# Tuning a nanobody against an Ignavibacteria antitoxin subunit

The target is the antitoxin subunit of a toxin-antitoxin system from unclassified Ignavibacteria, or possibly one domain of it. The site is mostly helical, with hydrophobic side chains set among charged ones.

Target sequence: MSKEIIAEKIDLILESISIIHERMSKINSADQFVSSPFGIMLLDSIVIRLQIIGEQTKGIDKLDKLLLPKFPSVEWNKIMRLRDLISHHYEDIDYEDIDYEIVFQICKNELPRLTNELQKIKLELRDT

Starting nanobody: QVQLQESGGGLVQAGGSLRLSCAASGTIDSSDVMGWYRQAPGKEREFVATIISGGSALYADSVKGRFTISRDNAKNTVYLQMNSLKPEDTAVYYCAVAEGLFAAPRYWGQGTQVTVSS

The predicted pose of the binder on its target:
Amino acid sequence: MSKEIIAEKIDLILESISIIHERMSKINSADQFVSSPFGIMLLDSIVIRLQIIGEQTKGIDKLDKLLLPKFPSVEWNKIMRLRDLISHHYEDIDYEDIDYEIVFQICKNELPRLTNELQKIKLELRDT
Amino acid sequence: QVQLQESGGGLVQAGGSLRLSCAASGTIDSSDVMGWYRQAPGKEREFVATIISGGSALYADSVKGRFTISRDNAKNTVYLQMNSLKPEDTAVYYCAVAEGLFAAPRYWGQGTQVTVSS
Repeated sequence: MSKEIIAEKIDLILESISIIHERMSKINSADQFVSSPFGIMLLDSIVIRLQIIGEQTKGIDKLDKLLLPKFPSVEWNKIMRLRDLISHHYEDIDYEDIDYEIVFQICKNELPRLTNELQKIKLELRDT
Repeated sequence: QVQLQESGGGLVQAGGSLRLSCAASGTIDSSDVMGWYRQAPGKEREFVATIISGGSALYADSVKGRFTISRDNAKNTVYLQMNSLKPEDTAVYYCAVAEGLFAAPRYWGQGTQVTVSS
């Protein structure tokens, strides 16, 4: 039961990564996120998918607190807090700003490693 | 190979400030990140701050607004400005280099002790 729910959560994360990859193929630099209405739309879409990744990762950890620590090459606590890590809140005007340079870096350089580790977790779930 | 040397730790009273430095010897890839972790007695090592070569940074919630990480790429040096220090900040602070923001660090420094007295 828990293994099936965890596998579904992993699949939601992998789907979100696939969508992000497609969105990233439309741009070549972080500045393109903020240089046009189209870029801003891509950024907003990607941020939603990063939030899904973080929330589903939290869900996995809540269902089995021993699972993610078996894969220590990824700093899972940072992934669980991903939405908070990429944002800056301006208290005076109640405004939230996304660090689009960090978003670009994460999407370009971090998500492939996460994909590989998630596939390893799925294999471990099948063997147990 | 990369070697990391921390400096700037010490004893400070609550509310005070310290500035940590970490110099890297060897070649650091432009896609690598540098950062700081800390370990208090009896606790697990925890993330404090990480910075990319472009200057954008991530912070743990416990230090946001009080700590500032910065990087001098020409010197391969990362700094941690720690303001409004609290006794809870007492720890050994480790400099680290990783292949990415969410990757476990590959290289660690020896650590520098920060002690905040009440």

Numbering runs sequentially along each chain, with no antibody scheme. The complexes are all models, and every binding outcome is a prediction drawn from them. Each round mutates the incumbent, the best design so far.

## CDR3 and CDR2 on the helical face

Round 1 combines E99K and F102H in CDR3, which seem to strongly disfavor complex formation. The model finds no reliable placement. The binder's Glu99 only grazes target Arg113, whereas its Phe102 lies against target Lys78, Ile79, Leu82, Ile106 and Glu110. A polar histidine may suit that largely greasy pocket poorly, but the two mutations cannot be separated.

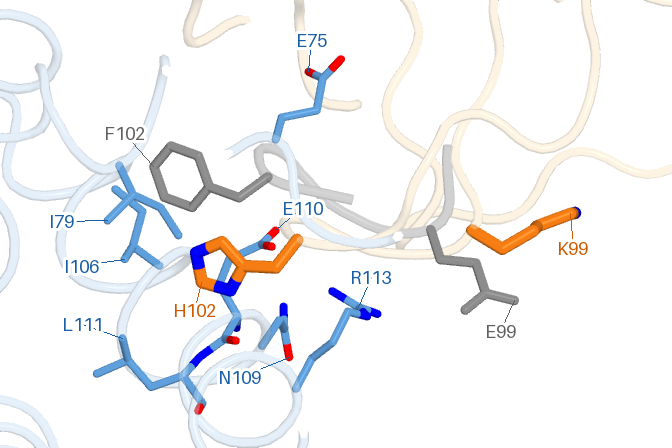
F102H and E99K overlaid on the earlier pose near target Ile79, Ile106 and Arg113, with old side chains gray, new ones orange and target residues blue. The close-ups each come from a single predicted structure, whose polar contacts are dashed; some don't hold up in repeat predictions, and the text doesn't count them.

Round 2 pairs S56G in CDR2 with G100A in CDR3, and the prediction is a large loss of affinity. The binder's Ser56 hydrogen-bonds to target Glu101 and rests on target Ile102, while glycine hardly reaches the surface. Ala100, like the glycine it replaces, only brushes target Glu110 and Arg113. The missing hydroxyl or a more constrained CDR3 could be responsible.

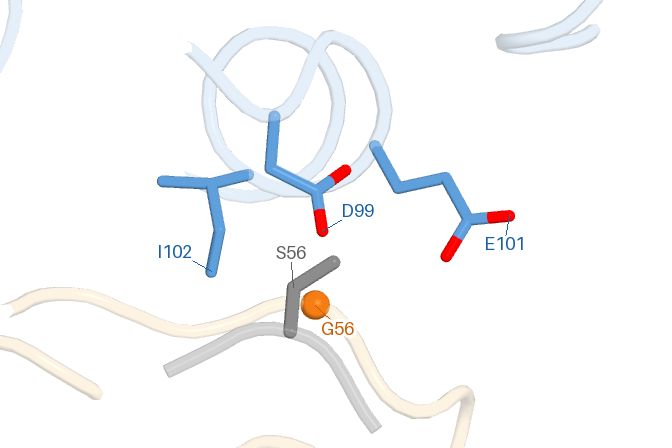
S56G beside target Asp99, Glu101 and Ile102.

Round 3 introduces F102L, and modeled affinity holds about steady. The nanobody docks differently, however: Leu102 touches target Leu50 and Leu82 and pairs its backbone with target Asp99. This does not show that leucine can replace the ring in the original pocket, and Phe102 stays.

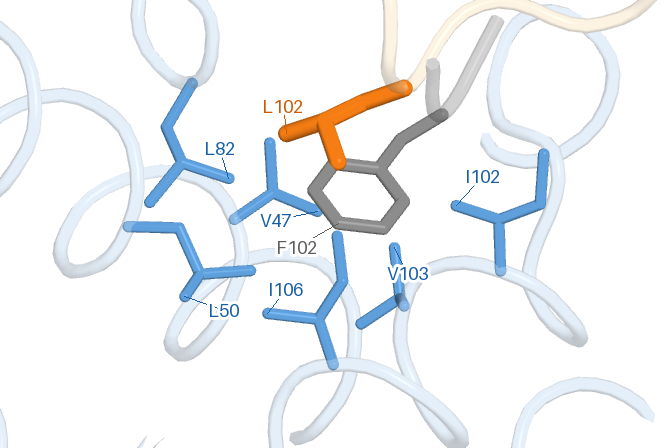
F102L near target Leu50 and Leu82, with the old binder overlaid on the new pose.

Round 4 makes L58I in CDR2, which seems to favor complex formation. Both side chains sit against target Leu85 and Ile102, so the contacts don't explain the gain. Isoleucine's branch near the backbone may fit this hydrophobic patch better. The L58I design becomes the incumbent.

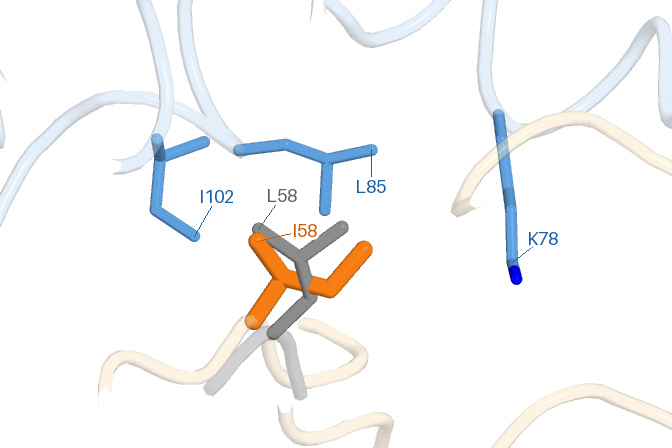
L58I with target Lys78, Leu85 and Ile102.

## Around target Lys78, Gln105 and Arg113

Round 5 brings T50W in CDR2 and P105I in CDR3, with a steep predicted loss of affinity. The binder's Thr50 hydrogen-bonds to target Lys78, which tryptophan only skims, and Ile105 gives up the proline's faint contact with target Glu75. Framework Tyr37 and Phe47 also lose contacts with target Glu75 and Lys78, respectively. Crowding by tryptophan is plausible, though losing the proline could matter too.

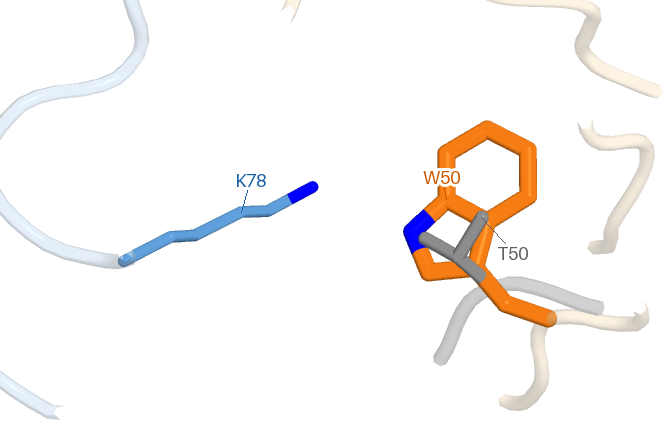
T50W next to target Lys78.

With L101F in round 6, computed affinity falls sharply. This CDR3 residue keeps its backbone hydrogen bonds to target Lys78 and Glu110, but the side chain moves from target Ile102 and Gln105 to Lys78, Leu85 and Ile106. The binder also loses the Thr50 hydrogen bond and Ala103's contact with target Arg113, suggesting that the ring disturbs its neighbors.

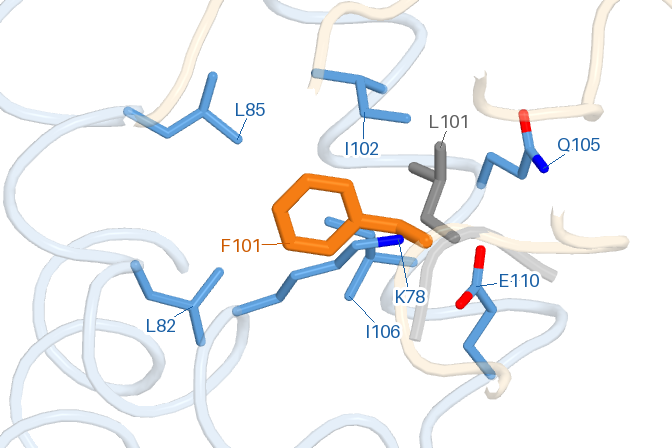
L101F among target Lys78, Leu85, Ile102, Gln105 and Ile106.

Round 7, I52F in CDR2, seems to weigh heavily against complex formation. The binder's Ile52 nestles against target Ile102 and Gln105, and with phenylalanine the docking becomes uncertain. A compact aliphatic group may suit this spot better, but there are no dependable new contacts to check.

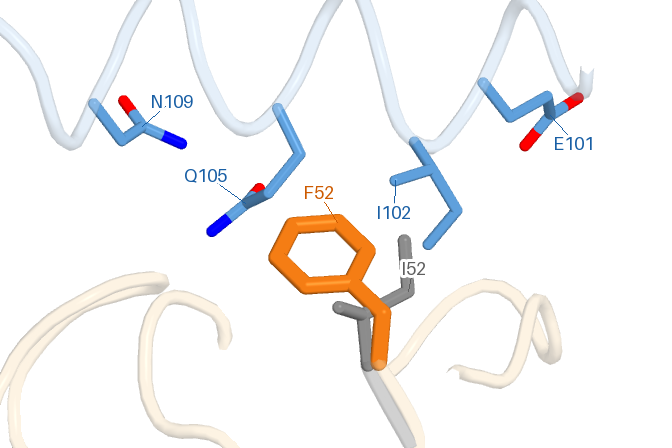
I52F overlaid on the earlier pose near target Ile102 and Gln105.

Round 8 is E99R, and the predicted result is weaker binding. Where glutamate grazes target Arg113, the new arginine makes a backbone hydrogen bond to it, and the binder's Ser56 gains a bond to target Asp99. Putting a positive charge near Arg113 may cost more than these bonds return.

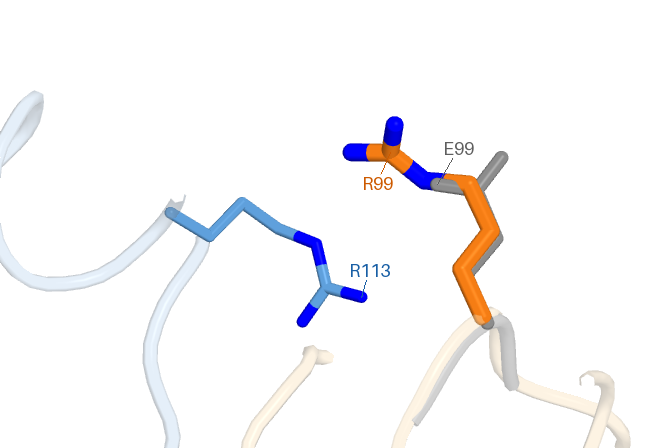
E99R beside target Arg113.

With A103N in round 9, modeled affinity drops a long way. The binder's Ala103 in CDR3 leans on target Arg113, but the asparagine variant has no trustworthy pose. A neutral amide may add bulk and polarity without enough attraction in return.

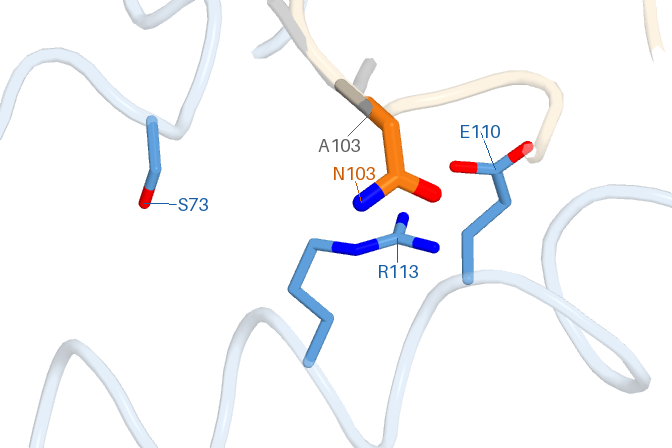
A103N overlaid on the earlier pose near target Ser73, Glu110 and Arg113.

Round 10, G100Y, seems to strongly disfavor the complex. The binder's Gly100 lies at the fringe of target Glu110 and Arg113. With tyrosine the nanobody relocates, and the ring meets target His88 and His89, hydrogen-bonding to the latter. The original loop arrangement may depend on glycine's small size or backbone freedom.

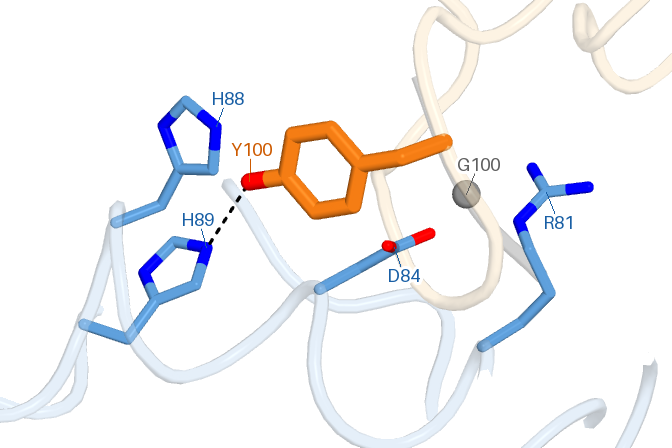
G100Y near target His88 and His89, with the old binder overlaid on the new pose.

## The CDR2 strand and binder position 100

Round 11 makes A57P in CDR2, for a large predicted loss of affinity. Alanine only brushes target Asp99 and Ile102, yet proline leaves no convincing complex. It removes a backbone NH and restricts the chain, perhaps misplacing the binder's neighboring Ser56 and Ile58.

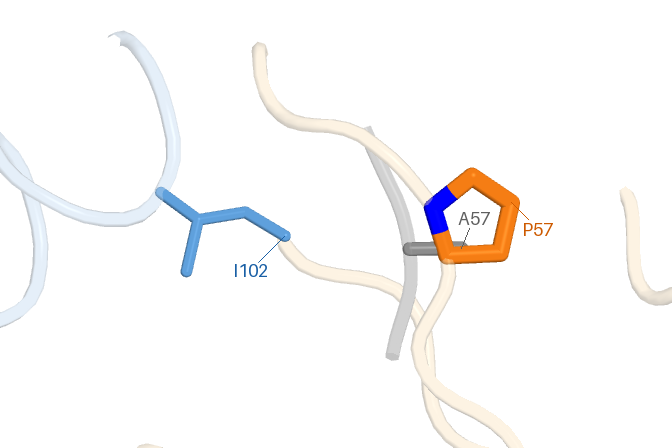
A57P near target Ile102.

With Y59L in round 12, computed affinity falls. This CDR2 tyrosine has only a marginal contact with target Leu85, and leucine has no consistent one. Despite small gains elsewhere, framework Lys64 loses its hydrogen bond to the backbone of target Asp84, so the tyrosine may help support that edge of the interface.

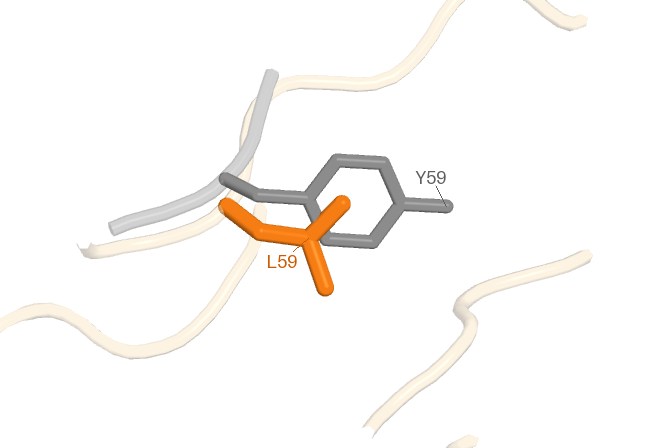
Y59L, with no target residue close enough to draw.

Round 13, G100D, appears highly unfavorable for complex formation. Glycine's light contact with target Glu110 and Arg113 gives way to an unresolved docking. Aspartate could in principle pair with the arginine, but as with tyrosine, having a side chain here may itself be the problem.

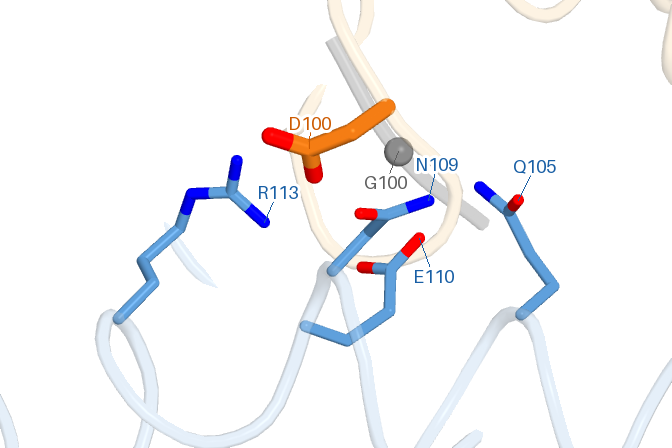
G100D overlaid on the earlier pose near target Glu110 and Arg113.

Round 14 is I58F, and the prediction is much weaker binding. The ring keeps target Leu85 but trades Ile102 for Lys78 and Arg81. The binder's Tyr37 and Thr50 lose their hydrogen bonds to Lys78, and its Lys64 loses the one to target Asp84. The larger group probably disrupts this polar network.

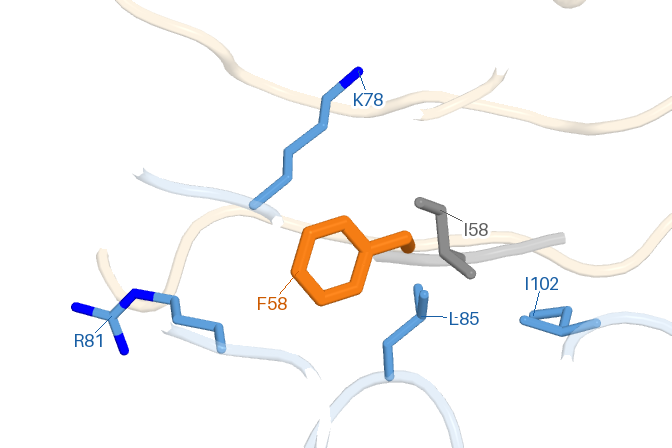
I58F among target Lys78, Arg81, Leu85 and Ile102.

With G100F in round 15, modeled affinity plunges. The nanobody again changes pose, placing the ring on target Asp84 and Leu85 instead of near Glu110 and Arg113. Aromatic and acidic replacements alike fit the idea that this loop needs its glycine.

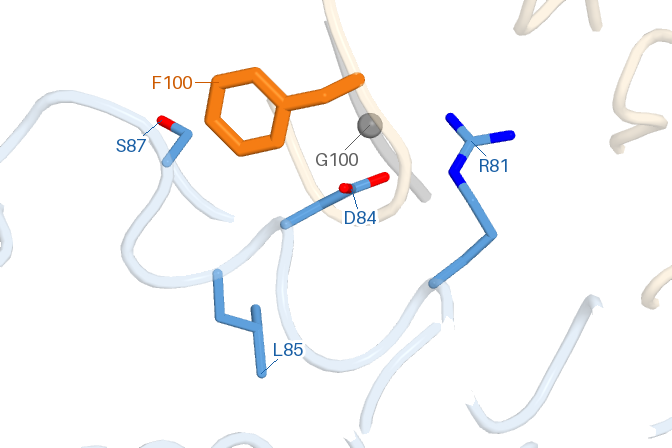
G100F near target Asp84 and Leu85, with the old binder overlaid on the new pose.

## CDR3 along target Glu110 and Arg113

Round 16 combines E99R and A103D, which together seem to favor complex formation. The binder's Asp103 turns alanine's simple contact with target Arg113 into a salt bridge, despite sitting near the like-charged target Glu110. Arg99 lies against Arg113, closer than glutamate but also like-charged. Since E99R alone is predicted to hurt, the aspartate probably makes the difference, perhaps by offsetting the two arginines. A103D is never tested alone, and both mutations enter the incumbent.

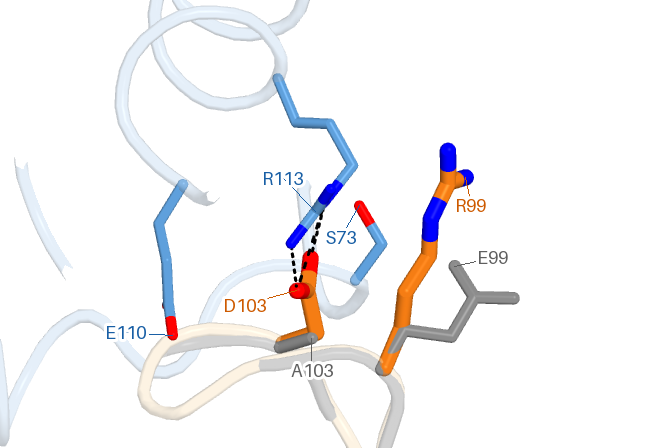
A103D and E99R with target Ser73, Glu110 and Arg113.

Round 17 pairs I52F with F102L, and the predicted outcome is a loss of affinity. The pose shifts, although Phe52 still reaches target Ile102 and Gln105. The binder's Leu102 keeps its backbone bonds to target Glu75 and Glu110 and touches Ile79 and Glu110, but loses Lys78, Leu82 and Ile106. The Thr50 bond to target Lys78 also goes. An underfilled pocket is plausible, but either mutation could contribute.

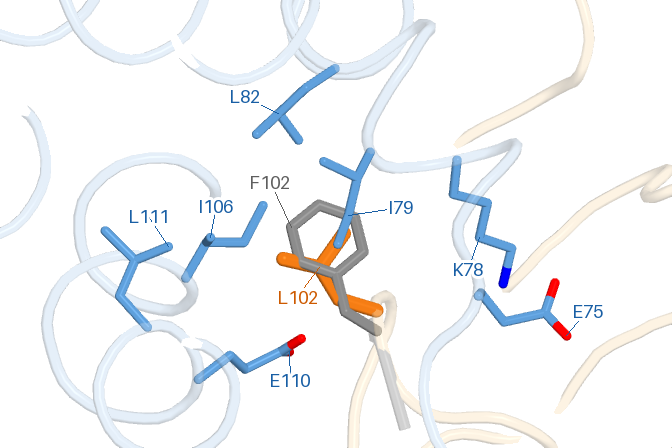
F102L among target Glu75, Ile79, Leu82, Ile106 and Glu110.

With L101F introduced on this incumbent in round 18, computed affinity falls. This time the ring keeps leucine's backbone bonds and its contacts with target Ile102, Gln105 and Glu110. However, the binder's Ile52 loses target Ile102 and its Ile58 loses target Lys78. As in round 6, the cost seems to land on the neighbors.

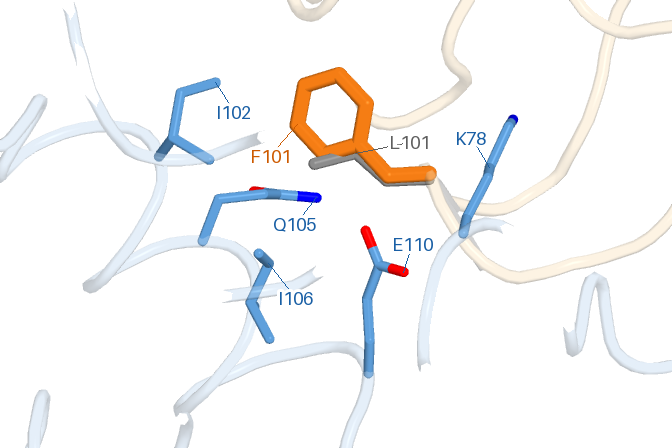
L101F with target Ile102, Gln105 and Glu110.

## What this surface asks of a binder

The best design is the round 16 incumbent, carrying L58I, E99R and A103D. It is predicted to bind far better than the starting nanobody, and its interface is modeled with confidence.

Final nanobody: QVQLQESGGGLVQAGGSLRLSCAASGTIDSSDVMGWYRQAPGKEREFVATIISGGSAIYADSVKGRFTISRDNAKNTVYLQMNSLKPEDTAVYYCAVARGLFDAPRYWGQGTQVTVSS

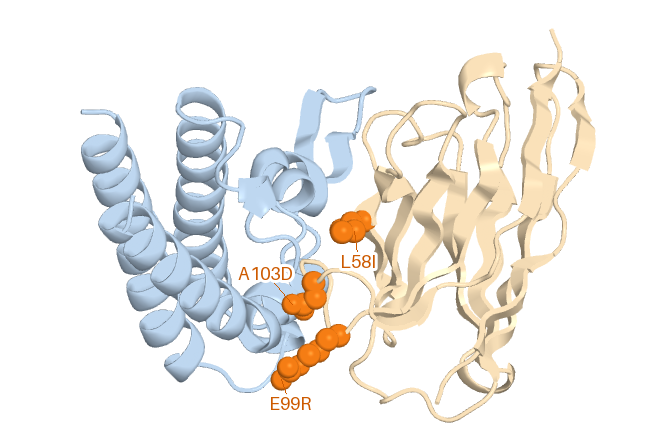
The whole final complex, with the target pale blue, the binder pale orange and the side chains that differ from the start as orange spheres.

The predictions favor a hydrophobic center in which the binder's Phe102 fills the pocket at target Ile79, Leu82 and Ile106, while aliphatic Ile52, Ile58 and Leu101 gather around target Ile102. CDR3 backbone hydrogen bonds to target Ser73, Glu75, Lys78 and Glu110 hold the loop in place.

At the rim, the favored design has an acidic Asp103, accompanied by Arg99, facing target Arg113. The binder's Tyr37 and Thr50 hydrogen-bond to target Lys78, its Ser56 bonds to target Asp99, and its Asp61 forms a salt bridge with target Arg81.

The models argue for keeping the binder's Gly100 and Tyr59, though neither makes much contact. They argue against phenylalanine at binder positions 52, 58 and 101, proline at 57, asparagine at 103, and Arg99 without its acidic partner.